Mutations at a nanobody interface with 7,8-dihydroneopterin aldolase

The target was 7,8-dihydroneopterin aldolase, a folate biosynthesis enzyme, from Gammaproteobacteria. The site spanned helices and adjoining loops, where several aspartates lay among nonpolar residues.

Target sequence: MDSILIEGLEVDTIIGVHEHERNNRQPVVIDLELSVDITAAAQSDNLGDTVSYGDIARAVTALVEESRYQLVETLAERIATMVLADFDVEGVRVKVAKPAAVPNARTVAVSIERSA

Starting nanobody (VHH) sequence: QVQLQESGGGLVQAGGSLRLSCAASGNTSGIKVMGWYRQAPGKERELVASIYYSGYTYYADSVKGRFTISRDNAKNTVYLQMNSLKPEDTAVYYCAAARRARGGWLENPRDEDLYWGQGTQVTVSS

This is the structural model for those sequences.
Amino acid sequence: MDSILIEGLEVDTIIGVHEHERNNRQPVVIDLELSVDITAAAQSDNLGDTVSYGDIARAVTALVEESRYQLVETLAERIATMVLADFDVEGVRVKVAKPAAVPNARTVAVSIERSA
Amino acid sequence: QVQLQESGGGLVQAGGSLRLSCAASGNTSGIKVMGWYRQAPGKERELVASIYYSGYTYYADSVKGRFTISRDNAKNTVYLQMNSLKPEDTAVYYCAAARRARGGWLENPRDEDLYWGQGTQVTVSS
Repeated sequence: MDSILIEGLEVDTIIGVHEHERNNRQPVVIDLELSVDITAAAQSDNLGDTVSYGDIARAVTALVEESRYQLVETLAERIATMVLADFDVEGVRVKVAKPAAVPNARTVAVSIERSA
Repeated sequence: QVQLQESGGGLVQAGGSLRLSCAASGNTSGIKVMGWYRQAPGKERELVASIYYSGYTYYADSVKGRFTISRDNAKNTVYLQMNSLKPEDTAVYYCAAARRARGGWLENPRDEDLYWGQGTQVTVSS
């Protein structure tokens, strides 16, 4: 299956269980892999024959900005659910990274895949 | 096969408020997004606000903080609450609905997936 990638969406949000996390925003990094057949758009060169990655990025950014979940697992699941509900894609892989979560790690992330 | 009926337009003074309604009827299953566009004389039609199946809302920068879109799923009706109206908000407002969120609402929605209302005039006097 062809895919469209949206990589490196940095969004400030409330995420985590610790008191300082409940009261202070921190950045998370979102990567999305959208499973969509790009054949029609490639043949027509018409924006109407593909999904709008701009609209999807905007919607995901808004969801994450307004969220206050404790777990990155929960946030990832909600992102996947919204993308499949609102947009015409066959599947989505969502990675939610919390770069500052473990001091001696580059990042900590959850990655999930959901199908329509 | 989907019919959209707008109501609530009219004449209002600057600073005032109006509430537009758009009732959807016919085969409404599978509608992913509904929203409002507007077209002022001599200008292109522009997206004002939209609401998606999940409840995600989008607003154009020019109306953000002043307009609120909402949806009553039981009545298949979308509302646009317009507060702090300005003369530059004067336009014909069109309700629109799409079964597929392809091509993006802002740029180039597919014609075959898109339904339009007849439009309602909003006039804001200074």

All structures and outcomes here were computed predictions, not laboratory measurements. Numbering is sequential along each chain, and all mutations were in the binder.

The first design made Arg100His + Arg102Glu in CDR3. Both arginines had formed salt bridges with target Asp88, and Arg102 also hydrogen-bonded to the backbone of target Asp49. With these mutations, predicted binding went down sharply, and no reliable pose emerged. Removing positive charges and adding a carboxylate near acidic loops probably replaced attraction with repulsion.

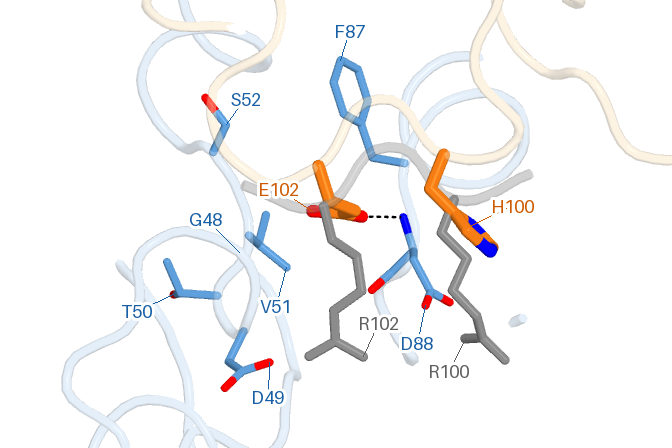
Arg100His + Arg102Glu near target Asp49 and Asp88, with old side chains gray, new ones orange and target residues blue. Each close-up shows one of several predicted models, with close polar atoms joined by dashes; the description keeps to bonds found in a majority of the models.

Tyr53Val + Ala101Val altered CDR2 and CDR3. Binder Tyr53 had rested on target Ala85, its backbone hydrogen-bonded to Asp86, while binder Ala101 touched target Phe87. Predicted binding improved over the start, and this design became the current lead. Val53 kept its contacts and added packing against Asp86, while Val101 stayed on Phe87, although binder Arg102 lost its bond to Asp49. Either valine may have fitted more snugly.

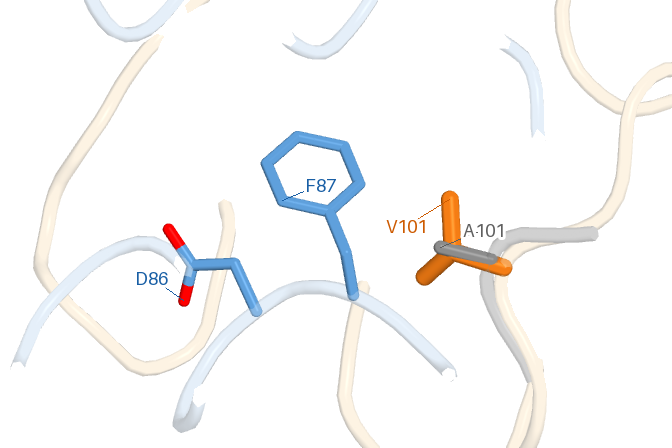
Ala101Val beside target Asp86 and Phe87.

Val53Asp + Val101Asn replaced the valines lying against target Ala85, Asp86 and Phe87. The modelled hold on the target loosened greatly, leaving the binder's placement uncertain. An aspartate beside Asp86 was probably repelled, and a polar amide may have covered Phe87 poorly.

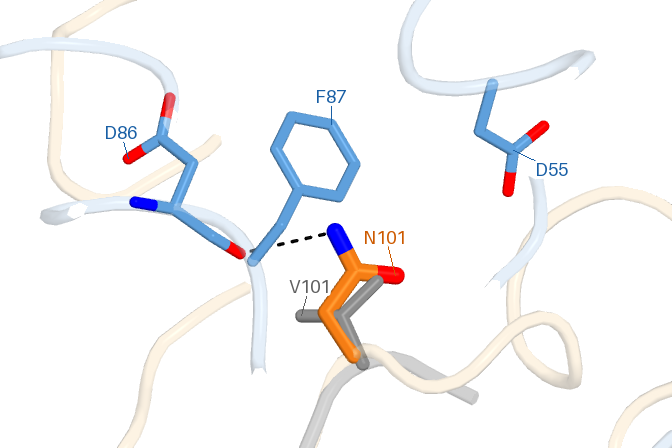
Val101Asn with target Asp55, Asp86 and Phe87.

Tyr52Arg + Tyr56Phe changed two CDR2 rings, the first packed against target Asp86 and Phe87, the second against helical Ala59 and Ala62. The pair pushed predicted binding far downward, with no dependable pose. Since phenylalanine retained a ring at 56, losing the ring at 52 seemed the likelier cause, though this was not isolated.

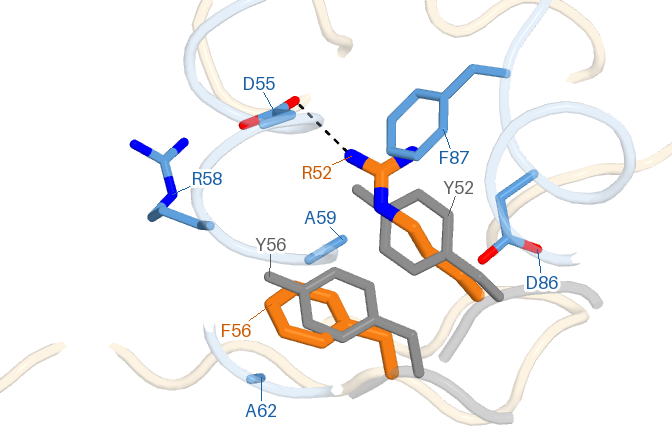
Tyr52Arg + Tyr56Phe near target Ala59, Ala62, Asp86 and Phe87.

Ser54Arg + Arg100His replaced a CDR2 serine that bonded to target Asp86 through both backbone and hydroxyl, and an arginine paired with target Asp88. The computed verdict was much worse binding, and the interface was unresolved. Arginine may have been too bulky for the serine's place despite its favorable charge, while histidine probably gave up the salt bridge.

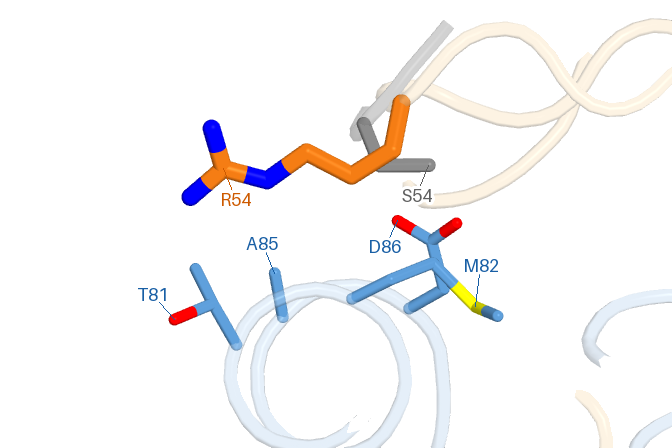
Ser54Arg beside target Met82, Ala85 and Asp86.

Ser54Arg + Arg102Asn changed the same serine along with an arginine that touched target Gly48 and bridged to Asp88. According to the prediction, this variant bound far worse than the current lead. It could not be placed reliably, but the shared Ser54Arg cast suspicion on losing the small hydroxyl side chain at target Asp86.

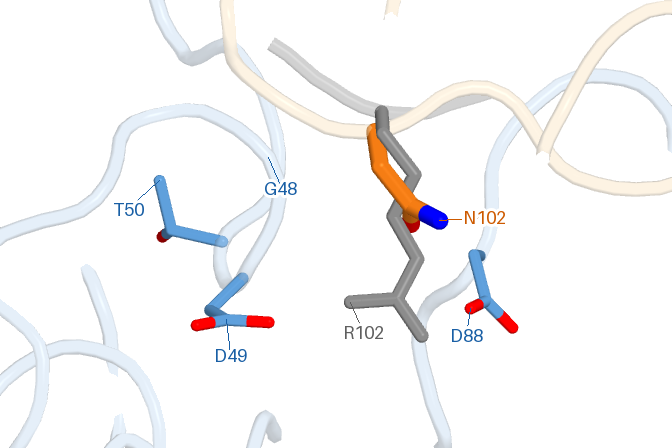
Arg102Asn, laid onto the earlier design's pose, near target Gly48, Asp49 and Asp88.

Ser54Asp + Leu106Phe again changed the serine at target Asp86, together with a CDR3 leucine resting on target Asp55. When these mutations were made, expected binding fell steeply and no clear pose remained. A carboxylate at 54 would probably repel the aspartate to which serine had donated a hydrogen bond.

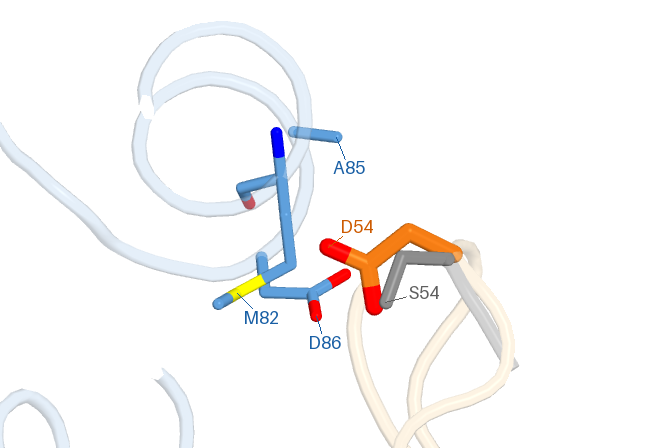
Ser54Asp, laid onto the earlier design's pose, near target Met82, Ala85 and Asp86.

Val53Tyr + Leu106Phe put rings in place of the valine on target Ala85 and Asp86 and the leucine on target Asp55. Predicted binding held about steady, and the current lead was retained. Tyr53 kept the Ala85 contact and backbone bond but no longer packed against Asp86, while Phe106 reached target Asp55 and Arg58. Unless the effects cancelled, both positions tolerated rings, which pointed to Ser54Asp in the preceding loss and Ala101Val in the earlier gain.

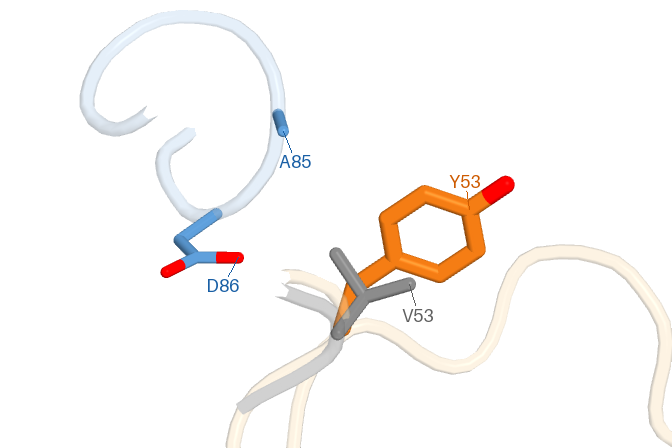
Val53Tyr beside target Ala85 and Asp86.

Tyr52Glu + Tyr56Leu replaced the rings covering target Asp86 and Phe87 and target Ala59 and Ala62. This drove predicted binding far lower, without a trustworthy pose. Lost aromatic packing and a new negative charge near Asp86 were both plausible causes.

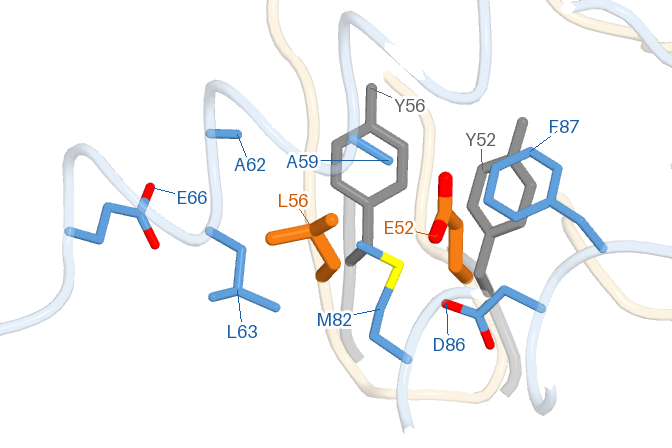
Tyr52Glu + Tyr56Leu with target Ala59, Ala62, Asp86 and Phe87.

Leu106Gly + Glu107Asn changed the leucine on target Asp55 and a glutamate that had no stable contact, though it had lain near Asp55 in the starting design. The modelled grip tightened, and this design became the current lead. Neither new residue touched the target consistently, so direct contacts did not explain the gain. Removing a negative charge near an acidic surface may have helped, as may the backbone freedom of glycine.

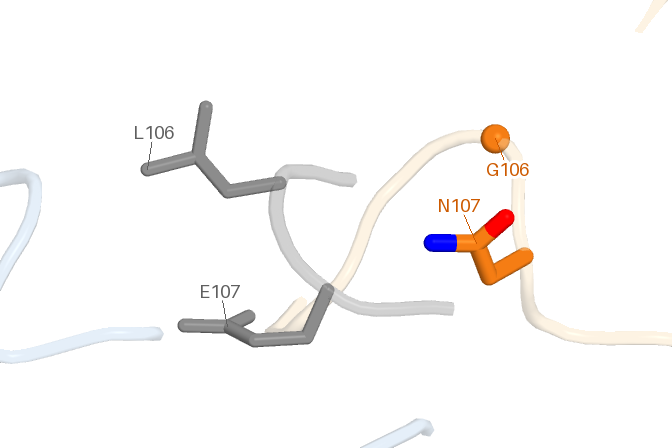
Leu106Gly + Glu107Asn, with the old binder laid onto the new pose and no target residue close enough to draw.

Arg102Lys + Gly103Glu altered neighboring CDR3 residues. Arg102 by then only rested against target Gly48, while Gly103 shared a backbone hydrogen bond with target Thr50. The computed verdict was worsened binding. Lys102 stayed on Gly48, but Glu103 exchanged the Thr50 bond for packing and a hydrogen bond with target Ser52. Glycine probably allowed a close backbone approach that the larger, acidic residue hindered.

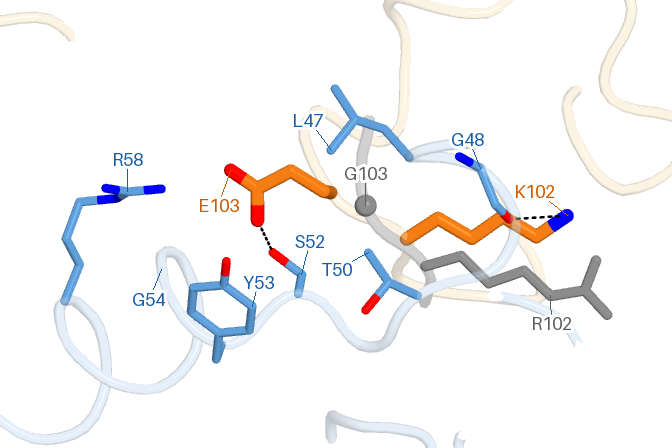
Arg102Lys + Gly103Glu near target Gly48, Thr50 and Ser52.

Lys32Arg + Asp111Ser changed a CDR1 lysine, then bonded to the backbone of target Phe87, and a CDR3 aspartate without lasting contact. The variant was predicted to bind about as well as the current lead and was not carried forward. Arg32 lay along target Asp86, Phe87 and Asp88, while Ser111 made no stable contact. Broader packing may simply have offset the lost hydrogen bond.

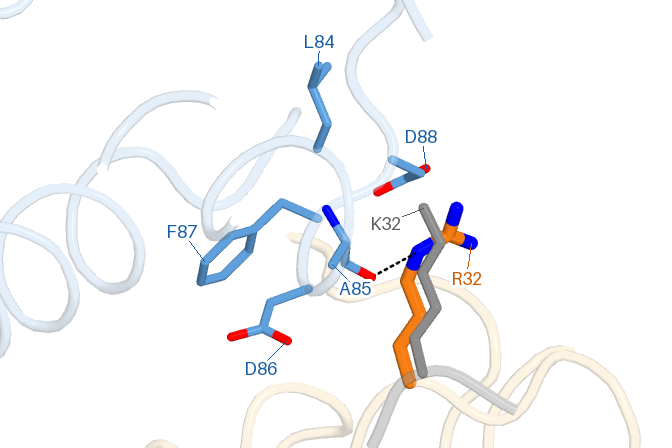
Lys32Arg beside target Asp86, Phe87 and Asp88.

Lys32Arg + Arg102Asn changed that lysine at target Phe87 together with the arginine on target Gly48. With this pair, predicted binding went up, giving a new current lead. Arg32 packed as in the preceding design, and Asn102 both touched Gly48 and bonded to its backbone. Binder Val101 gained a backbone bond with target Ser52, and binder Arg110 gained packing and a hydrogen bond at Gly48. The shorter amide probably let CDR3 settle closer, although neither mutation was tested alone.

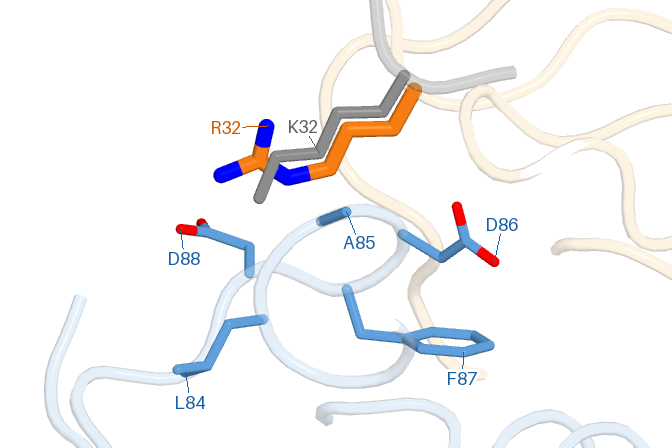
Lys32Arg with target Leu84 through Asp88.

Tyr52Leu + Asn102Arg replaced the ring on target Asp86 and Phe87 and the amide bonded to target Gly48. Predicted binding deteriorated greatly against the current lead. Leu52 kept the same packing partners, but Arg102 touched Gly48 without bonding to it. The bonds from binder Val101 to target Ser52 and from binder Arg110 to Gly48 disappeared, as did the packing of binder Tyr58 on target Arg58. This supported a role for Asn102 in seating CDR3, though leucine may also have been a poor substitute for the ring.

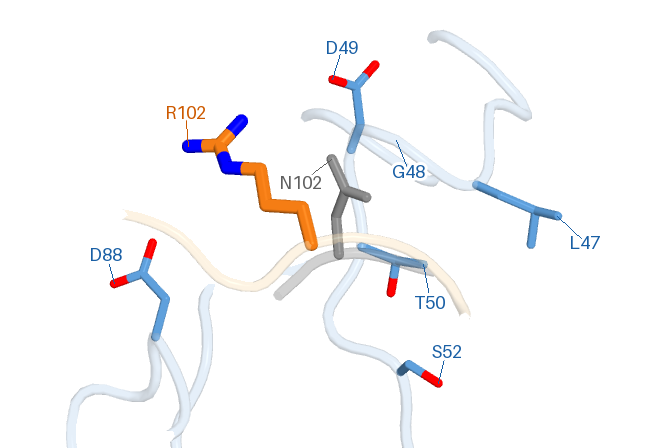
Asn102Arg near target Gly48, Ser52 and Asp88.

Tyr52Leu + Val101Ser changed two residues that both touched target Phe87, with Val101 also contacting target Asp55 and Ser52. The expected hold loosened drastically, and no reliable arrangement was found. Reducing the nonpolar cover of Phe87 from two loops at once was a likely reason.

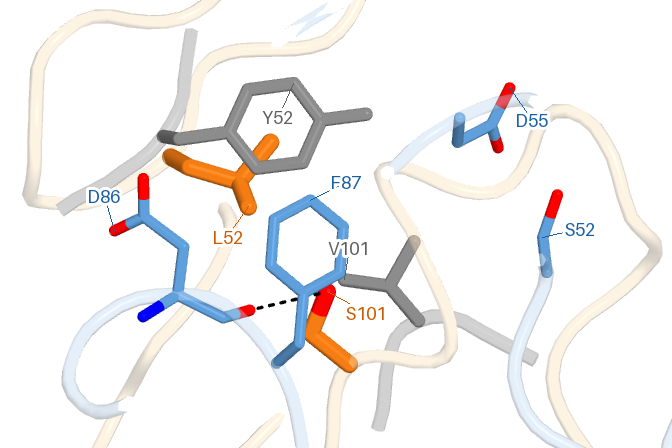
Tyr52Leu + Val101Ser with target Ser52, Asp55, Asp86 and Phe87.

Tyr52Arg + Asp113Glu replaced the tyrosine on target Asp86 and Phe87 and a CDR3 aspartate that only grazed target Gly48. The pair sent predicted binding sharply downward and left the pose undefined. Because Asp113Glu was conservative and peripheral, losing the ring was the more probable cause.

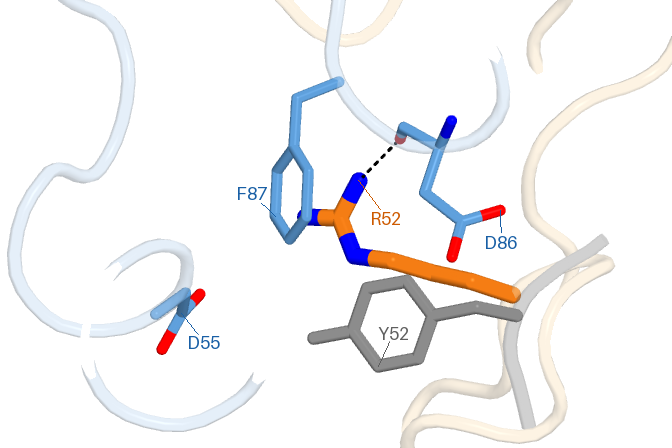
Tyr52Arg near target Asp55, Asp86 and Phe87.

The best design overall carried Lys32Arg + Tyr53Val + Ala101Val + Arg102Asn + Leu106Gly + Glu107Asn. It was predicted to bind far better than the start, through a confidently modelled interface.

Final sequence: QVQLQESGGGLVQAGGSLRLSCAASGNTSGIRVMGWYRQAPGKERELVASIYVSGYTYYADSVKGRFTISRDNAKNTVYLQMNSLKPEDTAVYYCAAARRVNGGWGNNPRDEDLYWGQGTQVTVSS

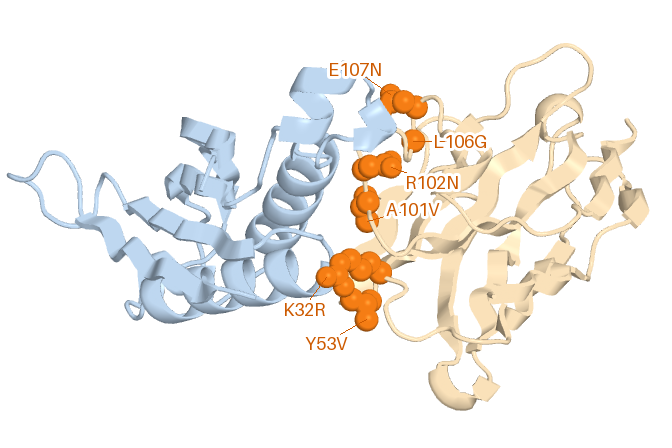
The final complex, with the target pale blue, the binder pale orange and side chains that differ from the start as orange spheres.

Taken together, the predictions favored a binder that covered target Phe87 with nonpolar surface and offered polar partners to the surrounding aspartates. In CDR2, this meant a tyrosine at 52 against Asp86 and Phe87, a small hydrogen-bond donor, serine, at 54, and Tyr56 on the helical alanines, while position 53 appeared to accept valine or tyrosine. In CDR3, it meant Arg100 and Arg110 paired with target Asp88 and Asp49, a compact hydrophobic residue at 101, and a short amide at 102 followed by glycine at 103 to meet the target loop near Gly48 and Thr50. Lysine or arginine served at binder position 32, and small or neutral residues suited 106 and 107.

The predictions disfavored designs that placed acidic side chains at binder positions 52, 53, 54, 102 or 103, put a polar residue at 101, or replaced Tyr52, Ser54 or Arg100. Even on this acidic surface, arginine did not appear to be a useful substitute at 52 or 54. Because mutations were made in pairs, these preferences for single positions remained inferences.